User: What surface does this minibinder cover on its target, a bacterial helix-turn-helix domain-containing protein?
The target sequence is: MPTDTLDRPGQRSATRCATPGLAAVVAYVQAHAGEPLTPHELARVGCMSVRTLHAAFQQALGETPMSHLRRVRLERVRAELLRGDPARVRVTDVATAWGFCHQSRFAQQYRDRFGELPSRTLRS
The starting binder is: MSLEELYKKLEPKAKEILKLARQGEDKEEEISAVFKEMRKLIIEYYGPDVEKEYEDDEKDPEDRLQNFVYEMYLRVKKEYLKQKEENQ

The predicted pose of the binder on its target:
Amino acid sequence: MPTDTLDRPGQRSATRCATPGLAAVVAYVQAHAGEPLTPHELARVGCMSVRTLHAAFQQALGETPMSHLRRVRLERVRAELLRGDPARVRVTDVATAWGFCHQSRFAQQYRDRFGELPSRTLRS
Amino acid sequence: MSLEELYKKLEPKAKEILKLARQGEDKEEEISAVFKEMRKLIIEYYGPDVEKEYEDDEKDPEDRLQNFVYEMYLRVKKEYLKQKEENQ
Repeated sequence: MPTDTLDRPGQRSATRCATPGLAAVVAYVQAHAGEPLTPHELARVGCMSVRTLHAAFQQALGETPMSHLRRVRLERVRAELLRGDPARVRVTDVATAWGFCHQSRFAQQYRDRFGELPSRTLRS
Repeated sequence: MSLEELYKKLEPKAKEILKLARQGEDKEEEISAVFKEMRKLIIEYYGPDVEKEYEDDEKDPEDRLQNFVYEMYLRVKKEYLKQKEENQ
């Protein structure tokens, strides 16, 4: 139920109190990246259709919602490597836990995003 | 096939993928084969339309396979664990 401090009928796209929107979806992905997520669930979170969700993500971020989710998961891999003990943590274990099972492709994606190989991050 | 049966078939395959990944880059074909087995089980349980509804924009077929299966495995695991808690 939307909460109105000012009683304005009929405005959905511009009214803050009734429309969660893209920012709500982005925040939800951040909070729930380790959980199963679908485009339909994310659209529901944002109070929009799946088509509108894709358009909003393309417009604001230049990627699809599911690509954004995977990029967030890649950031979580980095966070684990930064705090990991190199003597106890394996890059491949962390990567596969977050869904990155193509080792050579993972290393390339990681380097493209973060400017260093994942093994370098772990040793840092 | 029940949700419990599905999870009990997927979980050891997920562990096999981790074991293979630890062995190095030369295991990627074996990993792909396990993903294909998992996809088959997922499709058997949910029906073929579940993959179409996933709406992945990834163009590489292997990445699409692994993205779909990973997401669905997380879903099956969450649903199984929730069902188990409700039945206690």

Advisor: It covers a patch of helices and loops. The target's P36 and L37 lie at one side, near a helix carrying M66, R70 and R73, and the patch continues across D93 to R105. The binder meets it mainly with helices 1 and 4 and the loop before helix 4. Every structure and binding effect described here is computed, with nothing measured.

User: The first round is R22Y, in binder helix 1, where arginine forms a salt bridge with the target's D93. What happens?

Advisor: The mutation is predicted to be severely damaging, and no reliable pose emerges. Tyrosine has no positive charge to offer D93, which is a plausible cause. The starting design remains the current lead.

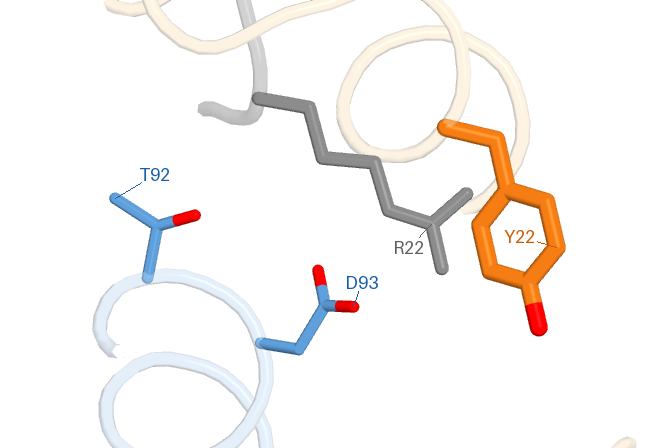
Binder mutation R22Y near target T92 and D93, with the old side chain gray, the new one orange and target residues blue. The close-ups each come from a single predicted structure, whose polar contacts are dashed; the text goes by what most predictions agree on, which may be fewer bonds.

User: What about E71L, in helix 4? The glutamate rests against target P36 and L37, hydrogen-bonds to the L37 backbone and pairs with R73.

Advisor: It underperforms badly in silico and is dropped. The binder cannot be placed with confidence, so the reason is uncertain. Leucine may be too short or too wholly nonpolar for a site with exposed polar groups.

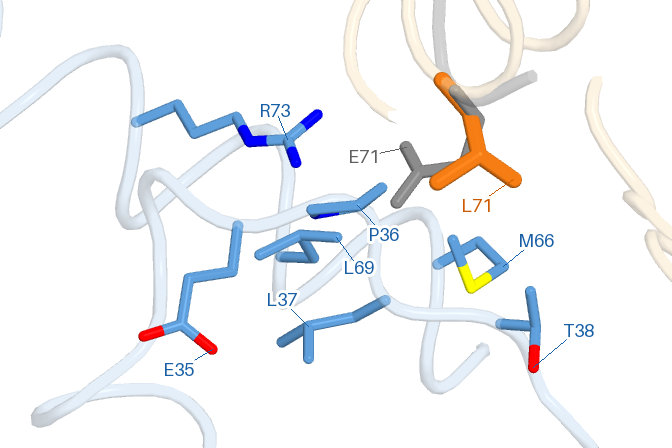
E71L beside target P36, L37 and R73.

User: E28D shortens a helix 2 glutamate that only grazes target H102, Q103 and S104. How does it fare?

Advisor: The modelled interface improves greatly, and this becomes the current lead. D28 lies against H102 and hydrogen-bonds to the Q103 backbone. Nearby, binder A21 meets Q103 and I31 meets C101 and H102, although binder K78 loses its salt bridge with target E35. The shorter acid probably lets both helices settle closer to this stretch.

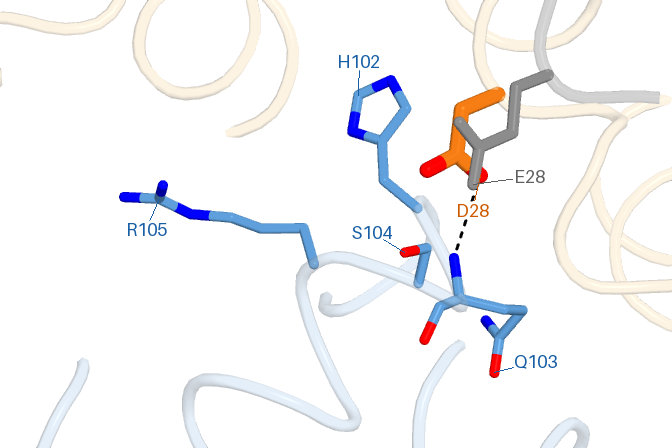
E28D with target H102, Q103, S104 and R105.

User: With D28 in place, what does N67F do? This helix 4 asparagine leans on target R70.

Advisor: It is predicted to be neutral, so the lead keeps asparagine. The ring touches target M66 and L69 as well as R70, and hydrogen bonds appear from binder D28 to the R105 backbone and from D63 to Q109. There seems to be room for an aromatic group, but the contacts don't explain why it brings no gain.

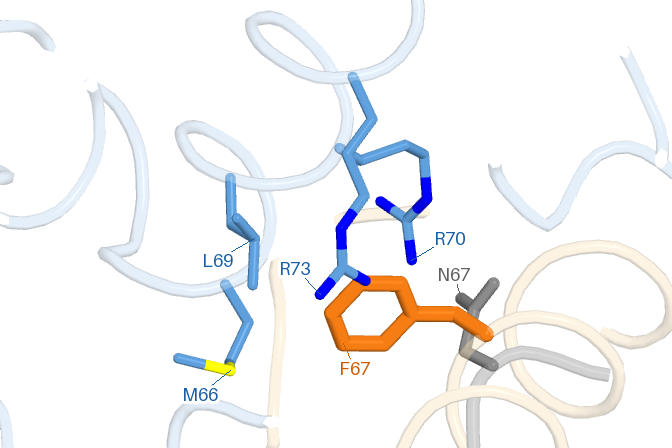
N67F among target M66, L69, R70 and R73.

User: K59F changes a lysine in the loop before helix 4 that has no lasting contact with the target. Does it matter?

Advisor: It is predicted to be deleterious and is discarded. Phenylalanine finds no steady partner either. The same hydrogen bonds appear as with N67F, but binder L18 leaves target D93, N67 leaves R70 and Y70 leaves R73. The effect looks indirect, perhaps through a change in the loop's shape.

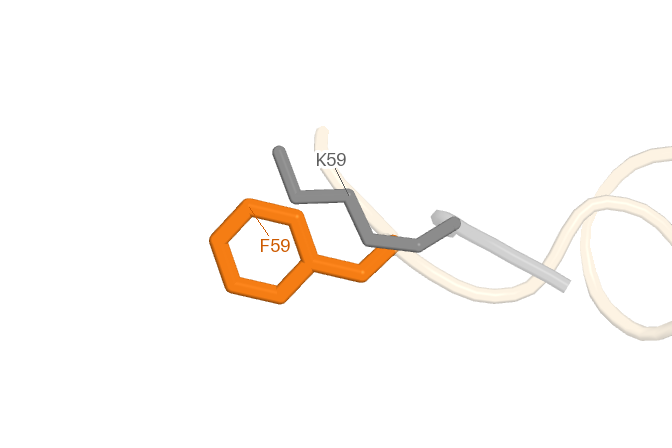
K59F, with no target residue near enough to be drawn.

User: What about R22L? In the current lead, the arginine pairs with target D93 while sitting near the similarly charged R90.

Advisor: The modelled interface deteriorates sharply, so arginine stays. The binder shifts, with L22 touching T96 and making a backbone hydrogen bond to R90. Binder Y54 reaches P39, but L18 loses D93 and T96, and A21 loses Q103. The salt bridge apparently holds helix 1 in position, which outweighs any repulsion from R90.

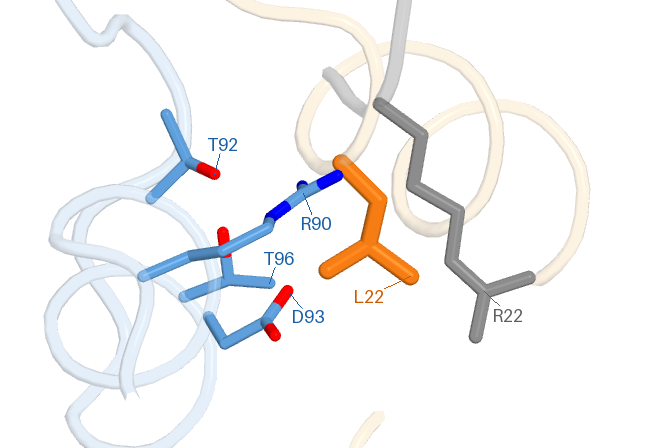
R22L near target R90, D93 and T96.

User: Y70H alters a helix 4 tyrosine that lies against target R73, A97, W98 and G99 and hydrogen-bonds to the A97 backbone. What follows?

Advisor: Histidine is predicted to be tolerated, without displacing the lead. It keeps the A97 bond and the G99 contact and adds a bond to the G99 backbone, while giving up the other packing. Binder E53 also reaches target H40. A smaller polar ring may make up in hydrogen bonding what it loses in surface.

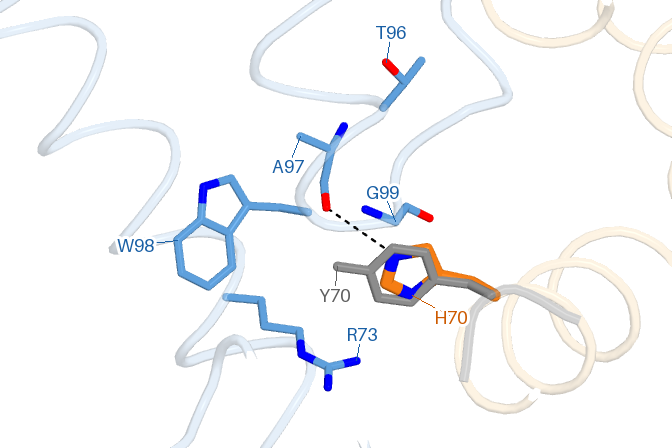
Y70H with target R73, A97, W98 and G99.

User: And D56N, which removes the charge from a loop aspartate paired with target R70?

Advisor: The predicted effect is neutral, and the lead is unchanged. Asparagine hardly reaches R70, so this salt bridge seems dispensable. Charge pairs on flexible loops often contribute little, because water competes for both partners.

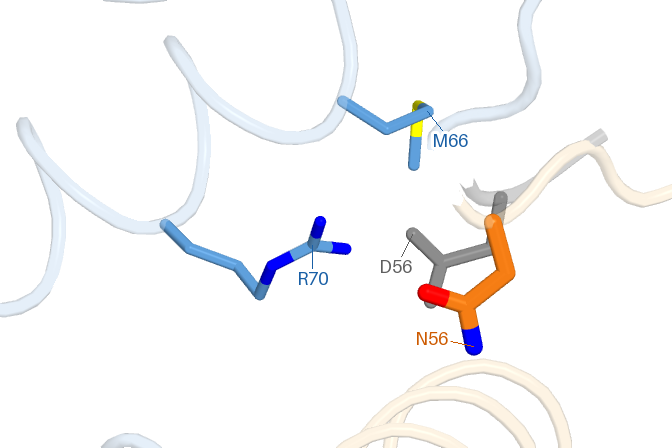
D56N near target M66 and R70.

User: R22W puts tryptophan in place of the arginine that bridges to target D93 beside R90. What is the result?

Advisor: It underperforms by a wide margin in silico and is set aside. The binder adopts a different pose, with W22 against target E35, P36 and G99. Tyrosine, leucine and tryptophan all lack the positive charge, which suggests that nonpolar bulk cannot replace the pairing with D93.

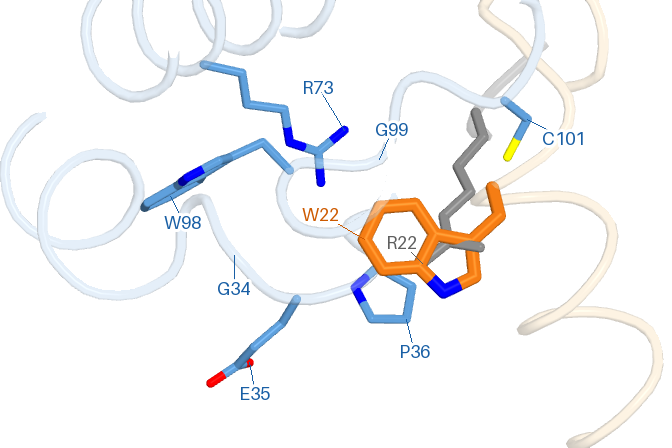
R22W with target E35, P36 and G99.

User: How about E71Y? The glutamate again starts out touching target P36 and L37, bonded to the L37 backbone and paired with R73.

Advisor: The modelled interface holds about level, and the lead retains glutamate. Tyrosine loses those polar bonds but lies along P36, L37 and T38, while binder R22 gains packing with R90 and E55 with P39. The R73 salt bridge therefore looks replaceable. Tyrosine's reach or polar tip may supply what leucine lacks, though E71L is modelled without D28, which clouds the comparison.

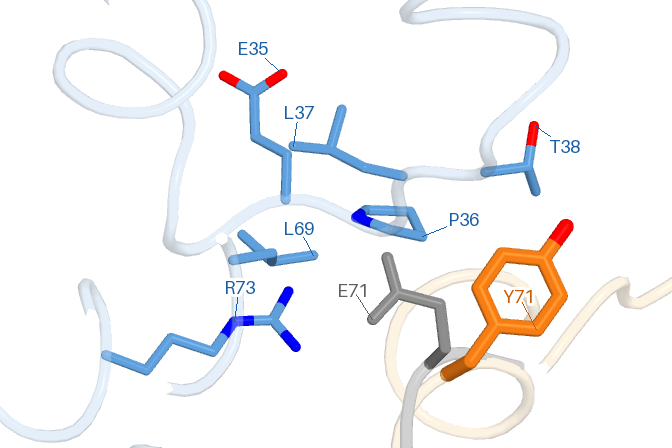
E71Y beside target P36, L37, T38 and R73.

User: S32P replaces a helix 2 serine that hydrogen-bonds to target H102. What does that do?

Advisor: Proline is predicted to be damaging and is not kept. It makes no steady target contact, and binder I31 and F35 both lose H102, even as D28 adds contacts with Q103 and S104. Proline lacks the hydroxyl and tends to distort helices, and either could loosen the hold on H102.

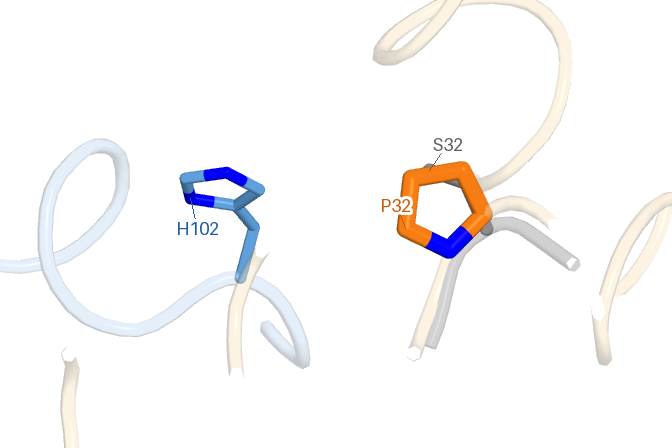
S32P near target H102.

User: E58D shortens a loop glutamate that just brushes target R70. How does it compare?

Advisor: It underperforms the current lead in silico, so glutamate stays. D58 merely skims target S67. Binder E53 and E55 pick up H40 and V50, but D57 loses its hydrogen bond to T64 and Y70 its packing on A97. The loop may rearrange, though the residue's own faint contacts explain little.

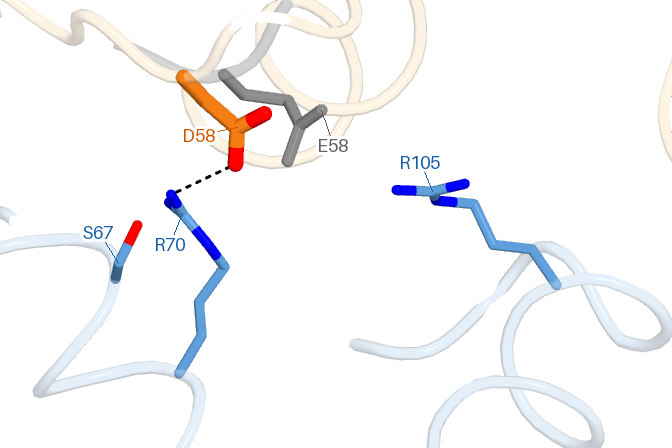
E58D with target S67, R70 and R105.

User: What about L18K, in helix 1, where leucine sits against target D93 and T96?

Advisor: The change is predicted to be tolerated, with no gain to carry forward. Lysine still touches D93, without forming a salt bridge, and lets go of T96. Binder R22 gains packing with R90, while D57 loses its bond to T64. Lysine's long carbon chain probably stands in for part of the leucine.

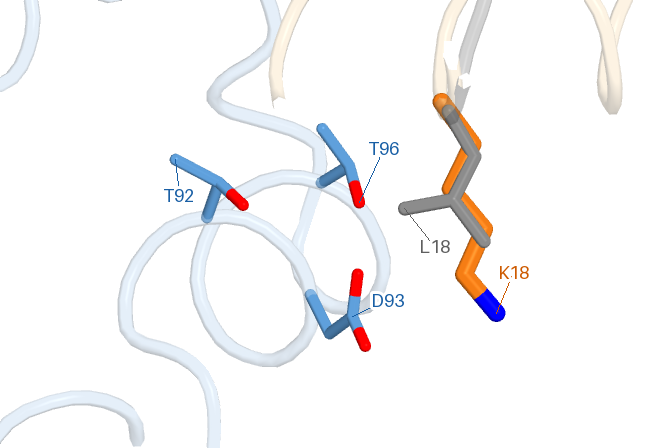
L18K with target T92, D93 and T96.

User: E55M changes a loop glutamate in only glancing contact with target P39, V50 and M66. What happens there?

Advisor: In silico it performs much like the lead, which stays as it is. Methionine settles against V50, a suitably nonpolar partner, but this contact at the rim of the interface seems to count for little.

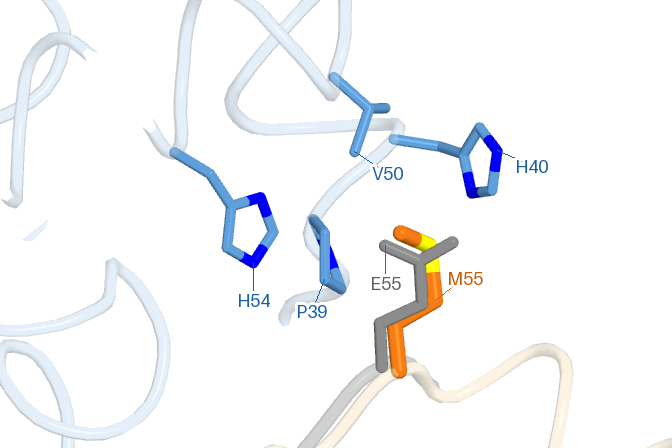
E55M near target P39, H40, V50 and H54.

User: A21N enlarges a helix 1 alanine that lies against target Q103. What is the outcome?

Advisor: It is predicted to be strongly deleterious and is rejected. No trustworthy pose is found, so there are no new contacts to inspect. A likely explanation is that a larger, polar side chain crowds a spot where the helix passes close to the target.

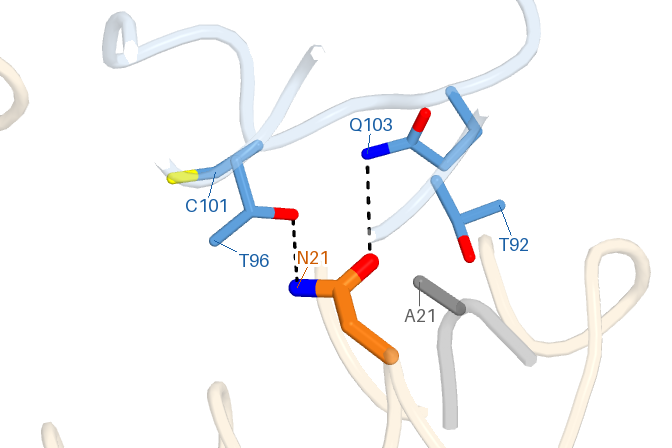
A21N among target T92, T96, C101 and Q103.

User: D63E lengthens a helix 4 aspartate that forms a salt bridge with target R105. How does that go?

Advisor: It is predicted to be beneficial and becomes the current lead. E63 lies along R105 and hydrogen-bonds to H102 and Q109 instead of making the salt bridge. The extra methylene probably brings the carboxylate within reach of these partners, while binder D28, D60 and E62 pair with R105.

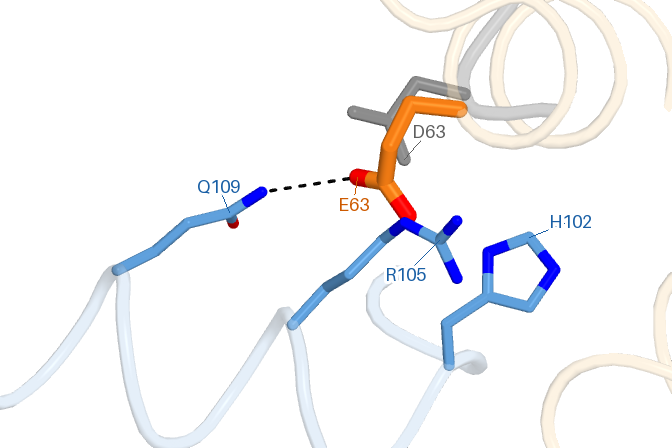
D63E with target H102, R105 and Q109.

User: Which design comes out best overall?

Advisor: The one carrying E28D/D63E, which far outperforms the starting binder in silico and has a confidently modelled interface.
Its sequence is: MSLEELYKKLEPKAKEILKLARQGEDKDEEISAVFKEMRKLIIEYYGPDVEKEYEDDEKDPEERLQNFVYEMYLRVKKEYLKQKEENQ

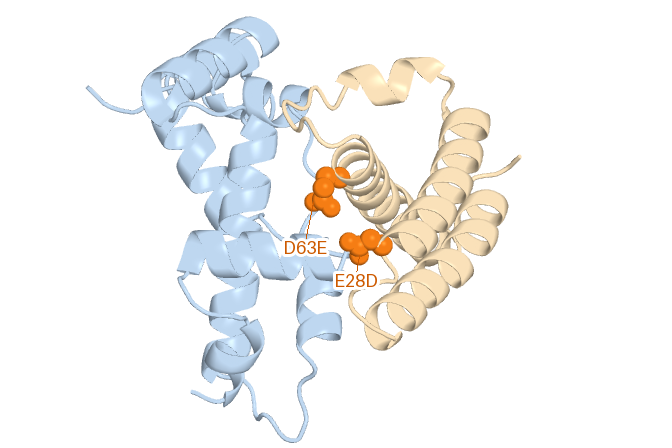
The final complex, with the target pale blue, the binder pale orange and the side chains that differ from the start as orange spheres.

User: So what does this target want from a binder?

Advisor: The predictions favor a close fit around target C101 to R105. That means a short acid at binder position 28 for H102 and the Q103 backbone, a longer acid at 63 for H102 and Q109, serine at 32 and a small residue at 21. They also favor arginine at 22, opposite target D93. Binder I17, I31, F35 and Q66 line the region around C101 and H102 too, but are never varied.

Along helix 4, they accept either tyrosine or histidine at 70, bonding to the target's A97 backbone, and glutamate or tyrosine at 71, beside P36 and L37. Positions 18, 55, 56 and 67 tolerate the alternatives tried, without predicted benefit.

They disfavor aromatic or aliphatic replacements for R22, asparagine at 21, proline at 32 and, at least in the starting design, leucine at 71. They also favor keeping E58 and K59 in the binder's loop, where mutations can weaken the modelled interface even though the side chains scarcely meet the target.